# Fitting a nanobody to a CdiI immunity protein domain

How can a binder grip a surface that mixes oily side chains with amides, acids and exposed backbone? It must cover the nonpolar groups while giving partners to the polar groups it takes away from water. This is the problem posed by a patch of helices and loops on the target, a CdiI immunity protein domain-containing protein from Bacillales.

Target sequence: MYNSYDYLEELEDFLGGTFHQDIGSPEQALNEFINEVSKECLLSTIKDCEKFLNSNLTKQEKESFIQNNAEVYFPAIELTPLQWLNKLVQQMKEAVKTK

Starting nanobody: QVQLQESGGGLVQAGGSLRLSCAASGTTISGDNMGWYRQAPGKQREWVAGITSSGVPSYADFVKGRFTISRDNAKNTVFLQMNSLKPEDTAVYYCNRIKGYTPSGDGPWGKGTQVTVSS

The predicted pose of the binder on its target:
Amino acid sequence: MYNSYDYLEELEDFLGGTFHQDIGSPEQALNEFINEVSKECLLSTIKDCEKFLNSNLTKQEKESFIQNNAEVYFPAIELTPLQWLNKLVQQMKEAVKTK
Amino acid sequence: QVQLQESGGGLVQAGGSLRLSCAASGTTISGDNMGWYRQAPGKQREWVAGITSSGVPSYADFVKGRFTISRDNAKNTVFLQMNSLKPEDTAVYYCNRIKGYTPSGDGPWGKGTQVTVSS
Repeated sequence: MYNSYDYLEELEDFLGGTFHQDIGSPEQALNEFINEVSKECLLSTIKDCEKFLNSNLTKQEKESFIQNNAEVYFPAIELTPLQWLNKLVQQMKEAVKTK
Repeated sequence: QVQLQESGGGLVQAGGSLRLSCAASGTTISGDNMGWYRQAPGKQREWVAGITSSGVPSYADFVKGRFTISRDNAKNTVFLQMNSLKPEDTAVYYCNRIKGYTPSGDGPWGKGTQVTVSS
């Protein structure tokens, strides 16, 4: 599937919809997302995240995109935005196995 | 009960500098993550900068290296050094604790300190 712009809109929706200002923690918010969505939606989310991570955007552009779209105070979780998104992908991949 | 008092605002020309202070009384803030926020008329309050209890700073994208947050735990105070000010920085500036994992402040809010940047 060749949707060169659609994955950014989908990723924006995932980040902003899941990690909003009223979450208890990013970890809790991700678990709620995983529990609420279908296996197909979870796989699609993983695909969009990986396309973003492997894109030609610079490191700074990727980190700004994540920081601007997710309501996370990254020093509190001791991860950079990029480290965090990579961790989310690994957690979602693990969760897919038992859905 | 707990008061965070913002000071150091004023009128400054574009390109100028100001240093804001946030002094706490009635409590100790050395163990807290602290943030600066701003609110322009008709806009929502937005996070500007944060500093962890251990002194690690972070900034909103729009800061672009112009501001520096710091803390002096012995004085129970947090600072915001603002350089290269632009008219769009005009706002009331507030400090607050950052609680939990979002940049959102966890009221109550003080009166703030007005920063006005003229062109």

All structures and outcomes here are computed, and none is measured in an assay. Residues are numbered sequentially along each chain, without an antibody scheme.

Initially, binder residues N33, W47 and I98 pack against target Y73. Binder Y59 makes a backbone hydrogen bond to target Q67, and binder D61 hydrogen-bonds to target S64 and N68. The third binding loop, CDR3, adds contacts through Y101, T102 and P103. Each trial mutates the working design, the best binder so far, and is compared with it.

## Trial 1: T102I

Binder T102 rests against target I23. Does T102I make the binder stick better?

Result: No, predicted binding is worse, and threonine stays. Isoleucine touches target Q21 as well as I23, so the contacts do not explain the decline.

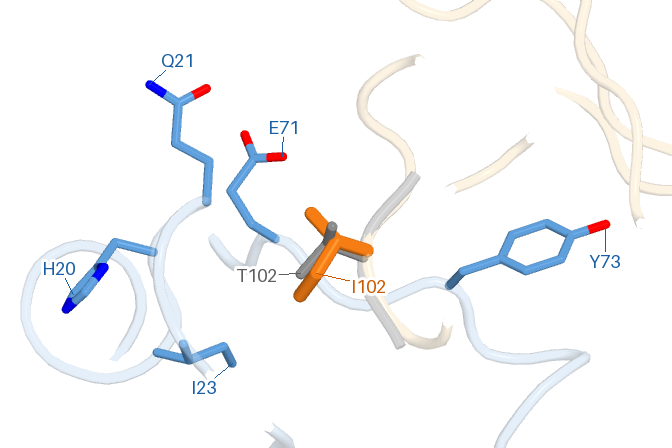
T102I near target Q21, I23 and E71, with the old side chain gray, the new one orange and target residues blue. Only one of the repeated predictions is pictured each time, with dashes for its possible hydrogen bonds; the text follows the consensus of the predictions, so the two can differ.

## Trial 2: S104A

In CDR3, S104 grazes target Q21. What would you anticipate from S104A?

Result: Essentially no predicted change, so serine stays. Alanine also grazes Q21, suggesting that the hydroxyl contributes little here.

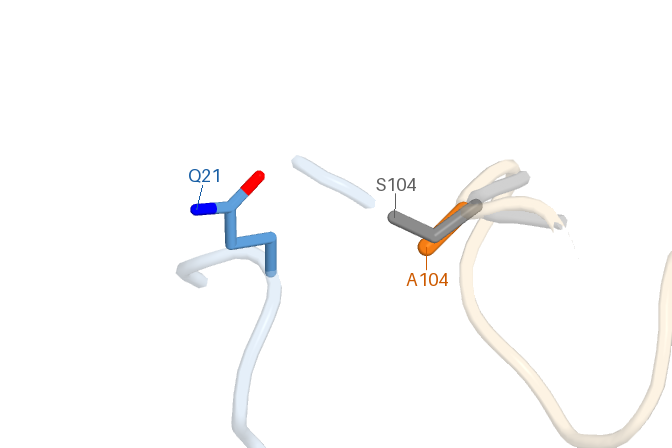
S104A beside target Q21.

## Trial 3: N33D, G50R and T102I

N33 in CDR1 packs against target Y73, G50 in CDR2 brushes it, and binder T102 meets target I23. How do N33D, G50R and T102I change binding?

Result: They severely erode predicted binding and are discarded. No reliable pose emerges. Arginine may crowd the tyrosine, but its effect is not isolated.

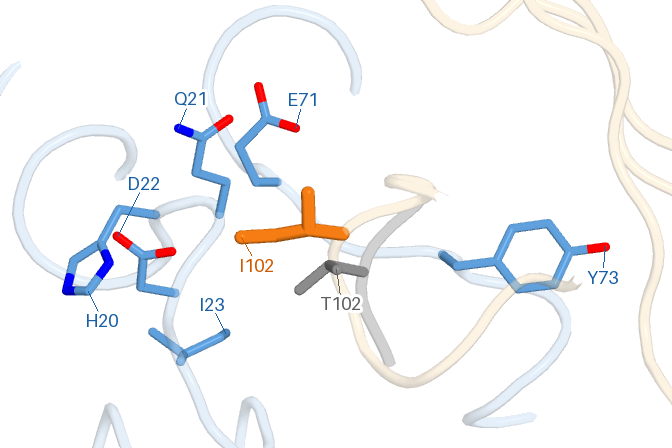
T102I, overlaid on the earlier pose, near target Q21, I23 and E71.

## Trial 4: P103K

Binder P103 lies against target E71, V72 and Y73. True or false: P103K boosts affinity?

Result: True, predicted affinity rises, and K103 joins the working design. Lysine keeps that packing, hydrogen-bonds to the target Q67 backbone and pairs backbone to backbone with E71. The likely advantage is two donors that proline lacks, a side-chain amine and a backbone NH.

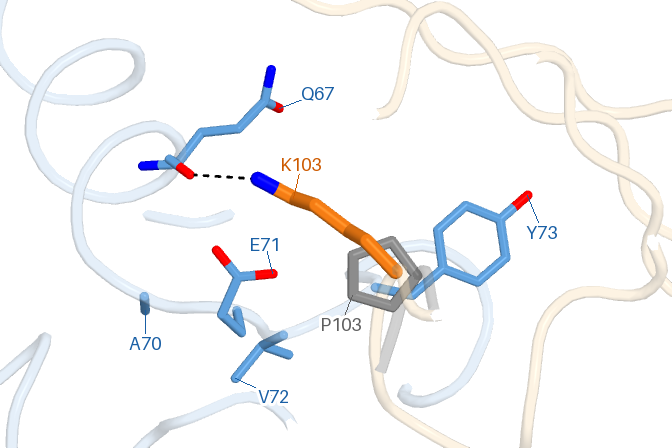
P103K with target Q67, E71, V72 and Y73.

## Trial 5: G100I

In CDR3, G100 only brushes target A76. Does G100I strengthen binding?

Result: No, modelled binding gets much weaker, so glycine stays. Isoleucine still hardly reaches A76, and binder Y101 loses its packing there. The loop may need a backbone shape that glycine adopts more easily.

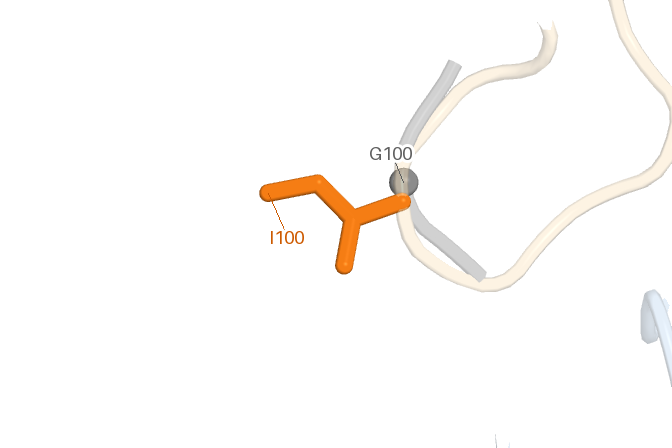
G100I, with no target residue close enough to draw.

## Trial 6: Y59L, I98T and G100E

Y59 in CDR2 has a backbone bond to target Q67, while binder I98 meets target Y73 and binder G100 skims target A76. Do Y59L, I98T and G100E improve the grip?

Result: No, predicted binding is far worse, and none is kept. L59 retains the bond, but binder positions 33, 47 and 98 lose Y73, and binder Y101 loses A76. Binder S58 now meets Y73, and binder K99 gains a hydrogen bond to the target Q21 backbone and a salt bridge to target D22. These gains apparently cannot offset disturbed packing or the loss of glycine.

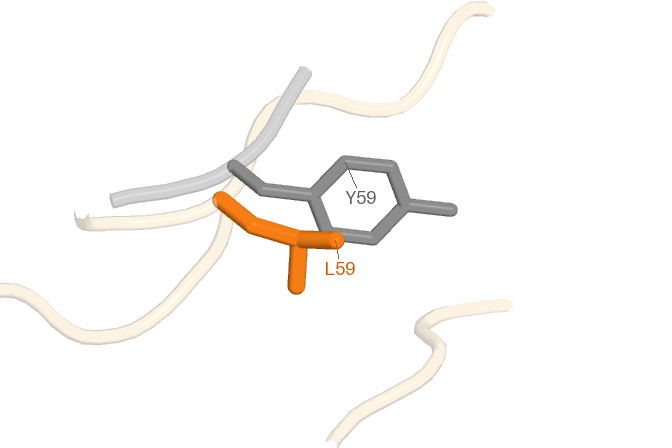
Y59L, with no target residue close enough to draw.

## Trial 7: Y101E and T102I

Binder Y101 contacts target S25, P26, A76 and I77 and pairs its backbone with target Y73. Binder T102 touches target I23. What would you expect from Y101E with T102I?

Result: A predicted improvement, and both are carried forward. E101 keeps P26, I77 and the backbone pairing, while I102 meets target Q21, I23 and E71. The aromatic ring seems dispensable. T102I alone hurts the starting design, but the background now differs, so neither mutation earns sole credit.

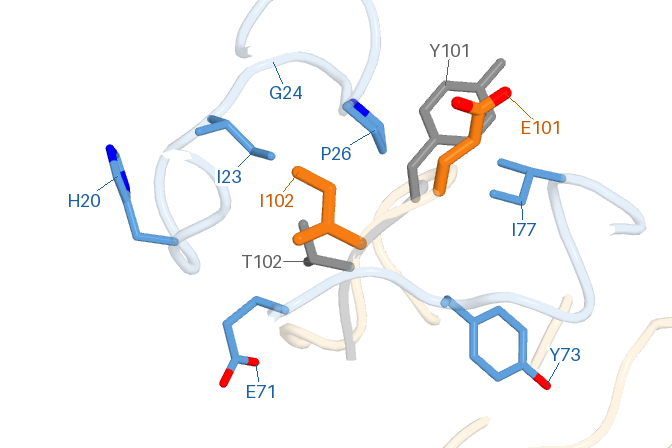
Y101E and T102I with target I23, P26, E71, Y73 and I77.

## Trial 8: G50R and E101D

Binder G50 skims target Y73, while binder E101 pairs with that residue's backbone and touches target P26 and I77. What do G50R and E101D do to binding?

Result: They sharply erode computed binding and are dropped. Without a trustworthy pose, crowding by arginine and the shorter reach of aspartate both remain possible causes.

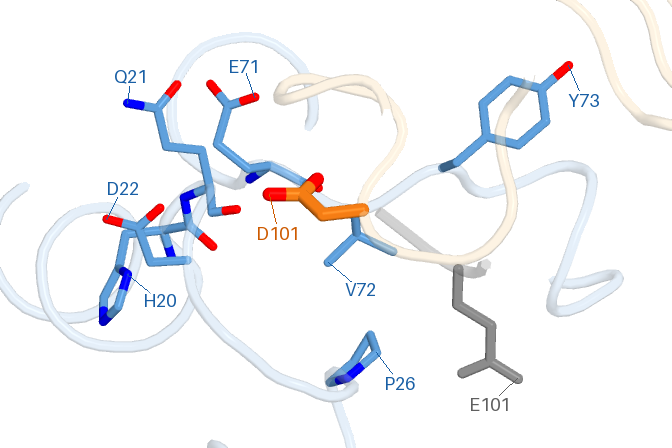
E101D, overlaid on the earlier pose, near target P26, E71 and Y73.

## Trial 9: G50W and Y59K

Binder G50 lightly touches target Y73, and binder Y59 makes its backbone bond to target Q67. True or false: G50W with Y59K raises affinity?

Result: False, predicted affinity falls steeply, and neither is kept. The binder cannot be placed reliably. Bulk at position 50 is again a suspect, though Y59K may contribute.

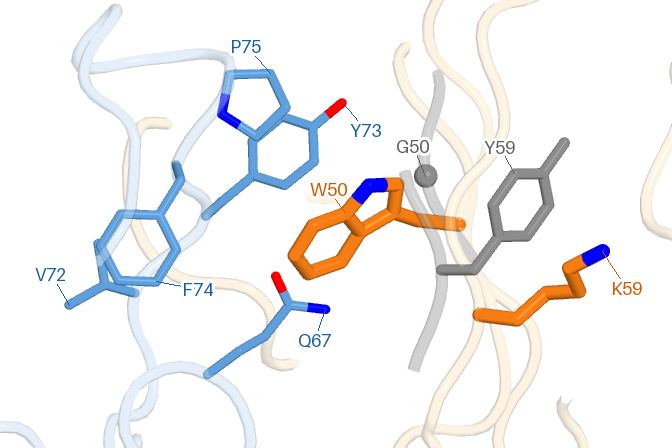
G50W and Y59K with target Q67, Y73 and P75.

## Trial 10: K103M

Besides its packing and backbone pairing, binder K103 now hydrogen-bonds to the backbones of target Q67 and A70. Does K103M strengthen binding?

Result: No, predicted binding weakens, so lysine stays. Methionine preserves the packing against target E71, V72 and Y73 and the pairing with E71, but loses the Q67 and A70 bonds. Lysine's amine therefore appears to matter.

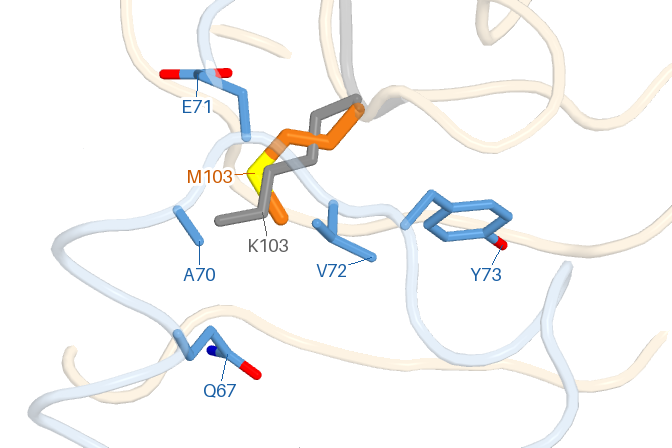
K103M with target Q67, A70, E71 and Y73.

## Trial 11: G31S

G31 in CDR1 has no lasting target contact. Does G31S help the binder stick?

Result: No, modelled binding stays roughly where it was, and the working design is unchanged. Serine finds no steady partner either. Binder K103 loses its bond to target A70, suggesting that this bond is dispensable.

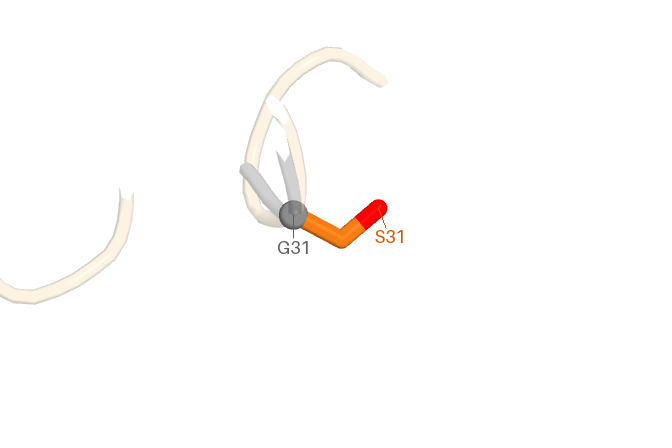
G31S, with no target residue close enough to draw.

## Trial 12: K99R and S104Y

In CDR3, K99 has no steady target partner, while S104 now hydrogen-bonds to the target Q21 backbone. What would you anticipate from K99R with S104Y?

Result: A predicted decline, so both are dropped. R99 skims target Q21, I23 and G24. Y104 packs against target Q21 and E71 and hydrogen-bonds to E71. Binder T52 gains a backbone bond to target Y73, while binder I102 loses E71. These contacts offer no clear explanation.

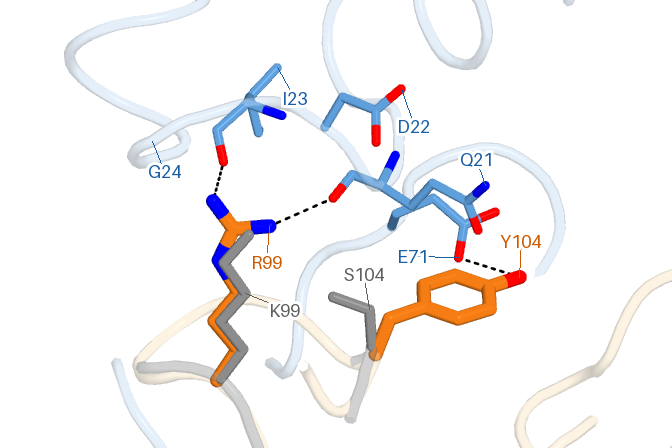
S104Y and K99R with target Q21, I23, G24 and E71.

## Trial 13: G50E

Binder G50 makes only glancing contact with target Y73. How does G50E change binding?

Result: It greatly erodes predicted binding, and glycine stays. No dependable pose results, this time from a change at position 50 alone. Acidic, basic and aromatic replacements all accompany such losses, which suggests a shortage of space.

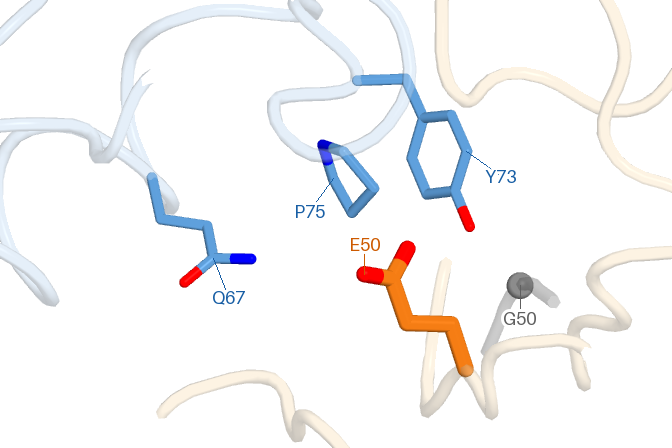
G50E with target Q67, Y73 and P75.

## Trial 14: I102L

Binder I102 contacts target Q21, I23 and E71. True or false: I102L boosts affinity?

Result: False, computed affinity stays level, and isoleucine remains. Leucine keeps I23 and trades the other contacts for target P26. The two isomers seem to offer comparable packing.

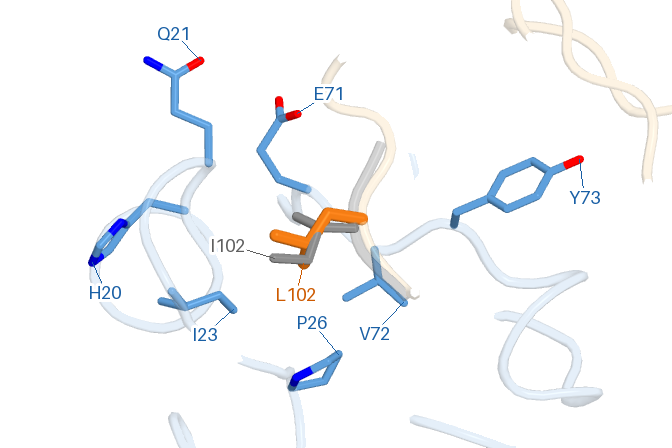
I102L with target Q21, I23, P26 and E71.

## Trial 15: G31S, S104A and D106E

Binder G31 and CDR3 residue D106 lack steady target contacts, while binder S104 bonds to the target Q21 backbone. Do G31S, S104A and D106E strengthen binding?

Result: Yes, predicted binding strengthens, and all three enter the working design. S31 and E106 find no steady target partner, and A104 merely grazes Q21. Binder I102 loses target E71, and binder K103 loses its bond to target A70. The contacts do not explain the gain. G31S and S104A are each neutral in earlier trials, but D106E is not tested alone, so the credit stays with the set.

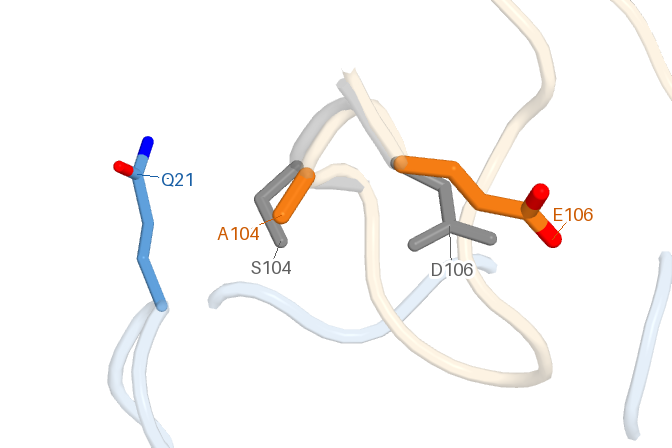
S104A and D106E with target Q21.

## Trial 16: E101D, I102M and A104K

Binder E101 engages target P26, I77 and the Y73 backbone. Binder I102 meets target I23, and binder A104 skims target Q21. Do E101D, I102M and A104K improve the grip?

Result: No, predicted binding is much worse, and none is kept. D101 retains its partners, M102 adds target P26 and E71, and K104 grazes target Q21 and D22. Binder K103 regains its target A70 bond but stops packing against Y73. That loss may matter, though no single mutation can be blamed.

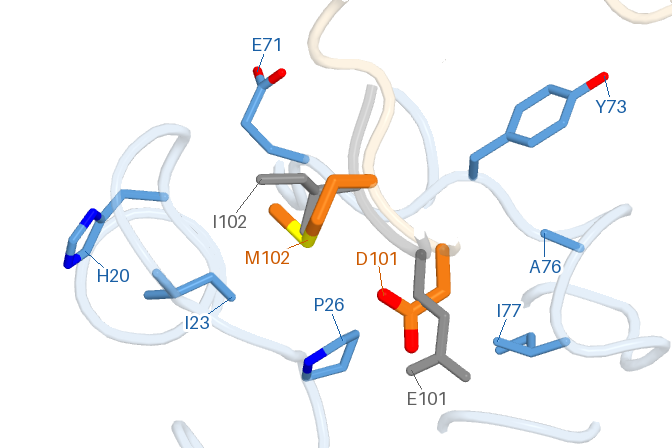
E101D and I102M with target I23, P26, E71, Y73 and I77.

## Trial 17: I51D, S58N and I98L

In CDR2, I51 brushes target Y73 and S58 rests on target P75. Binder I98 packs against Y73. What would you expect from I51D, S58N and I98L?

Result: A decline in modelled binding, so the set is dropped. Binder G50 and D51 gain backbone bonds to Y73, and L98 keeps its packing. N58 hydrogen-bonds to target Q67 and touches Y73 and P75, while binder T52 and V56 also reach P75. However, binder N33 loses Y73. That loss, or the cost of partly burying aspartate, may outweigh the additions.

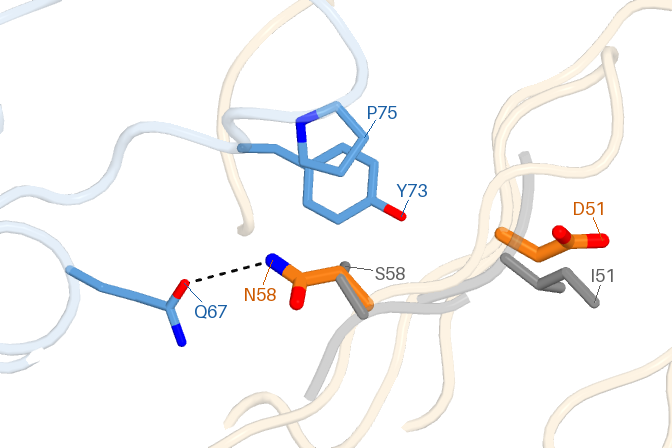
S58N and I51D with target Q67, Y73 and P75.

## Trial 18: T52D, E101Y and K103P

T52 in CDR2 leans on target Y73. Alongside their packing, binder E101 bonds to the Y73 backbone, and binder K103 to the backbones of target Q67 and E71. How do T52D, E101Y and K103P change binding?

Result: They heavily erode predicted binding and are discarded. No credible pose is found. Proline removes lysine's donors and aspartate could put a charge against the tyrosine ring, but the effects cannot be separated.

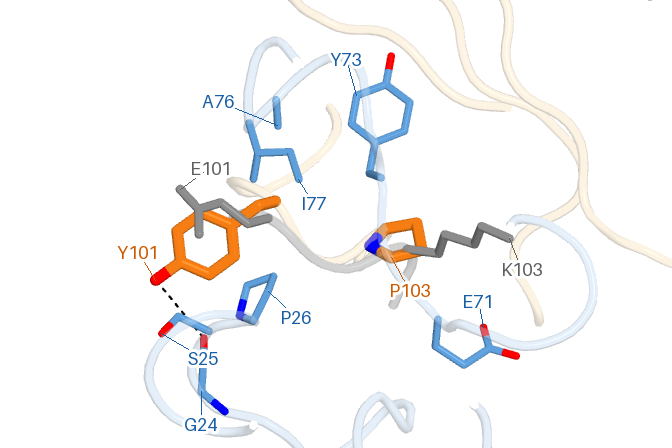
E101Y and K103P, overlaid on the earlier pose, near target P26, E71, Y73 and I77.

## What this target wants

The best design comes from trial 15 and carries G31S, Y101E, T102I, P103K, S104A and D106E. Its predicted binding is far better than that of the starting nanobody, and its interface is modelled with confidence.

Final sequence: QVQLQESGGGLVQAGGSLRLSCAASGTTISSDNMGWYRQAPGKQREWVAGITSSGVPSYADFVKGRFTISRDNAKNTVFLQMNSLKPEDTAVYYCNRIKGEIKAGEGPWGKGTQVTVSS

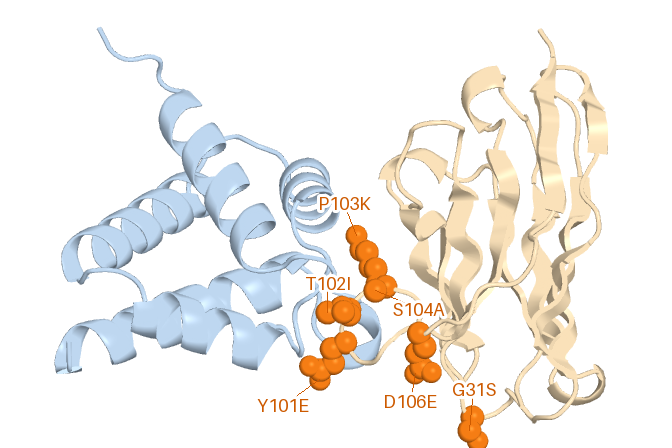
The whole final complex, with the target pale blue, the binder pale orange and side chains that differ from the start as orange spheres.

The predictions favor surrounding target Y73 with binder N33, W47, T52, I98 and K103. Nearby, binder S58 packs against target P75, binder Y59 makes a backbone bond to target Q67, and binder D61 hydrogen-bonds to target S64.

In CDR3, they favor backbone pairing from positions 101 and 103 to target Y73 and E71. Lysine at 103 is the clearest single gain, offering both a chain to pack and an amine for the target Q67 backbone. Glutamate at 101 works against target P26 and I77 when paired with isoleucine or leucine at 102 against target I23. A small serine or alanine suffices at 104.

Finally, the predictions favor keeping glycine at binder positions 50 and 100, avoiding large side chains there, and avoiding combinations that gain new contacts at the expense of existing packing around target Y73.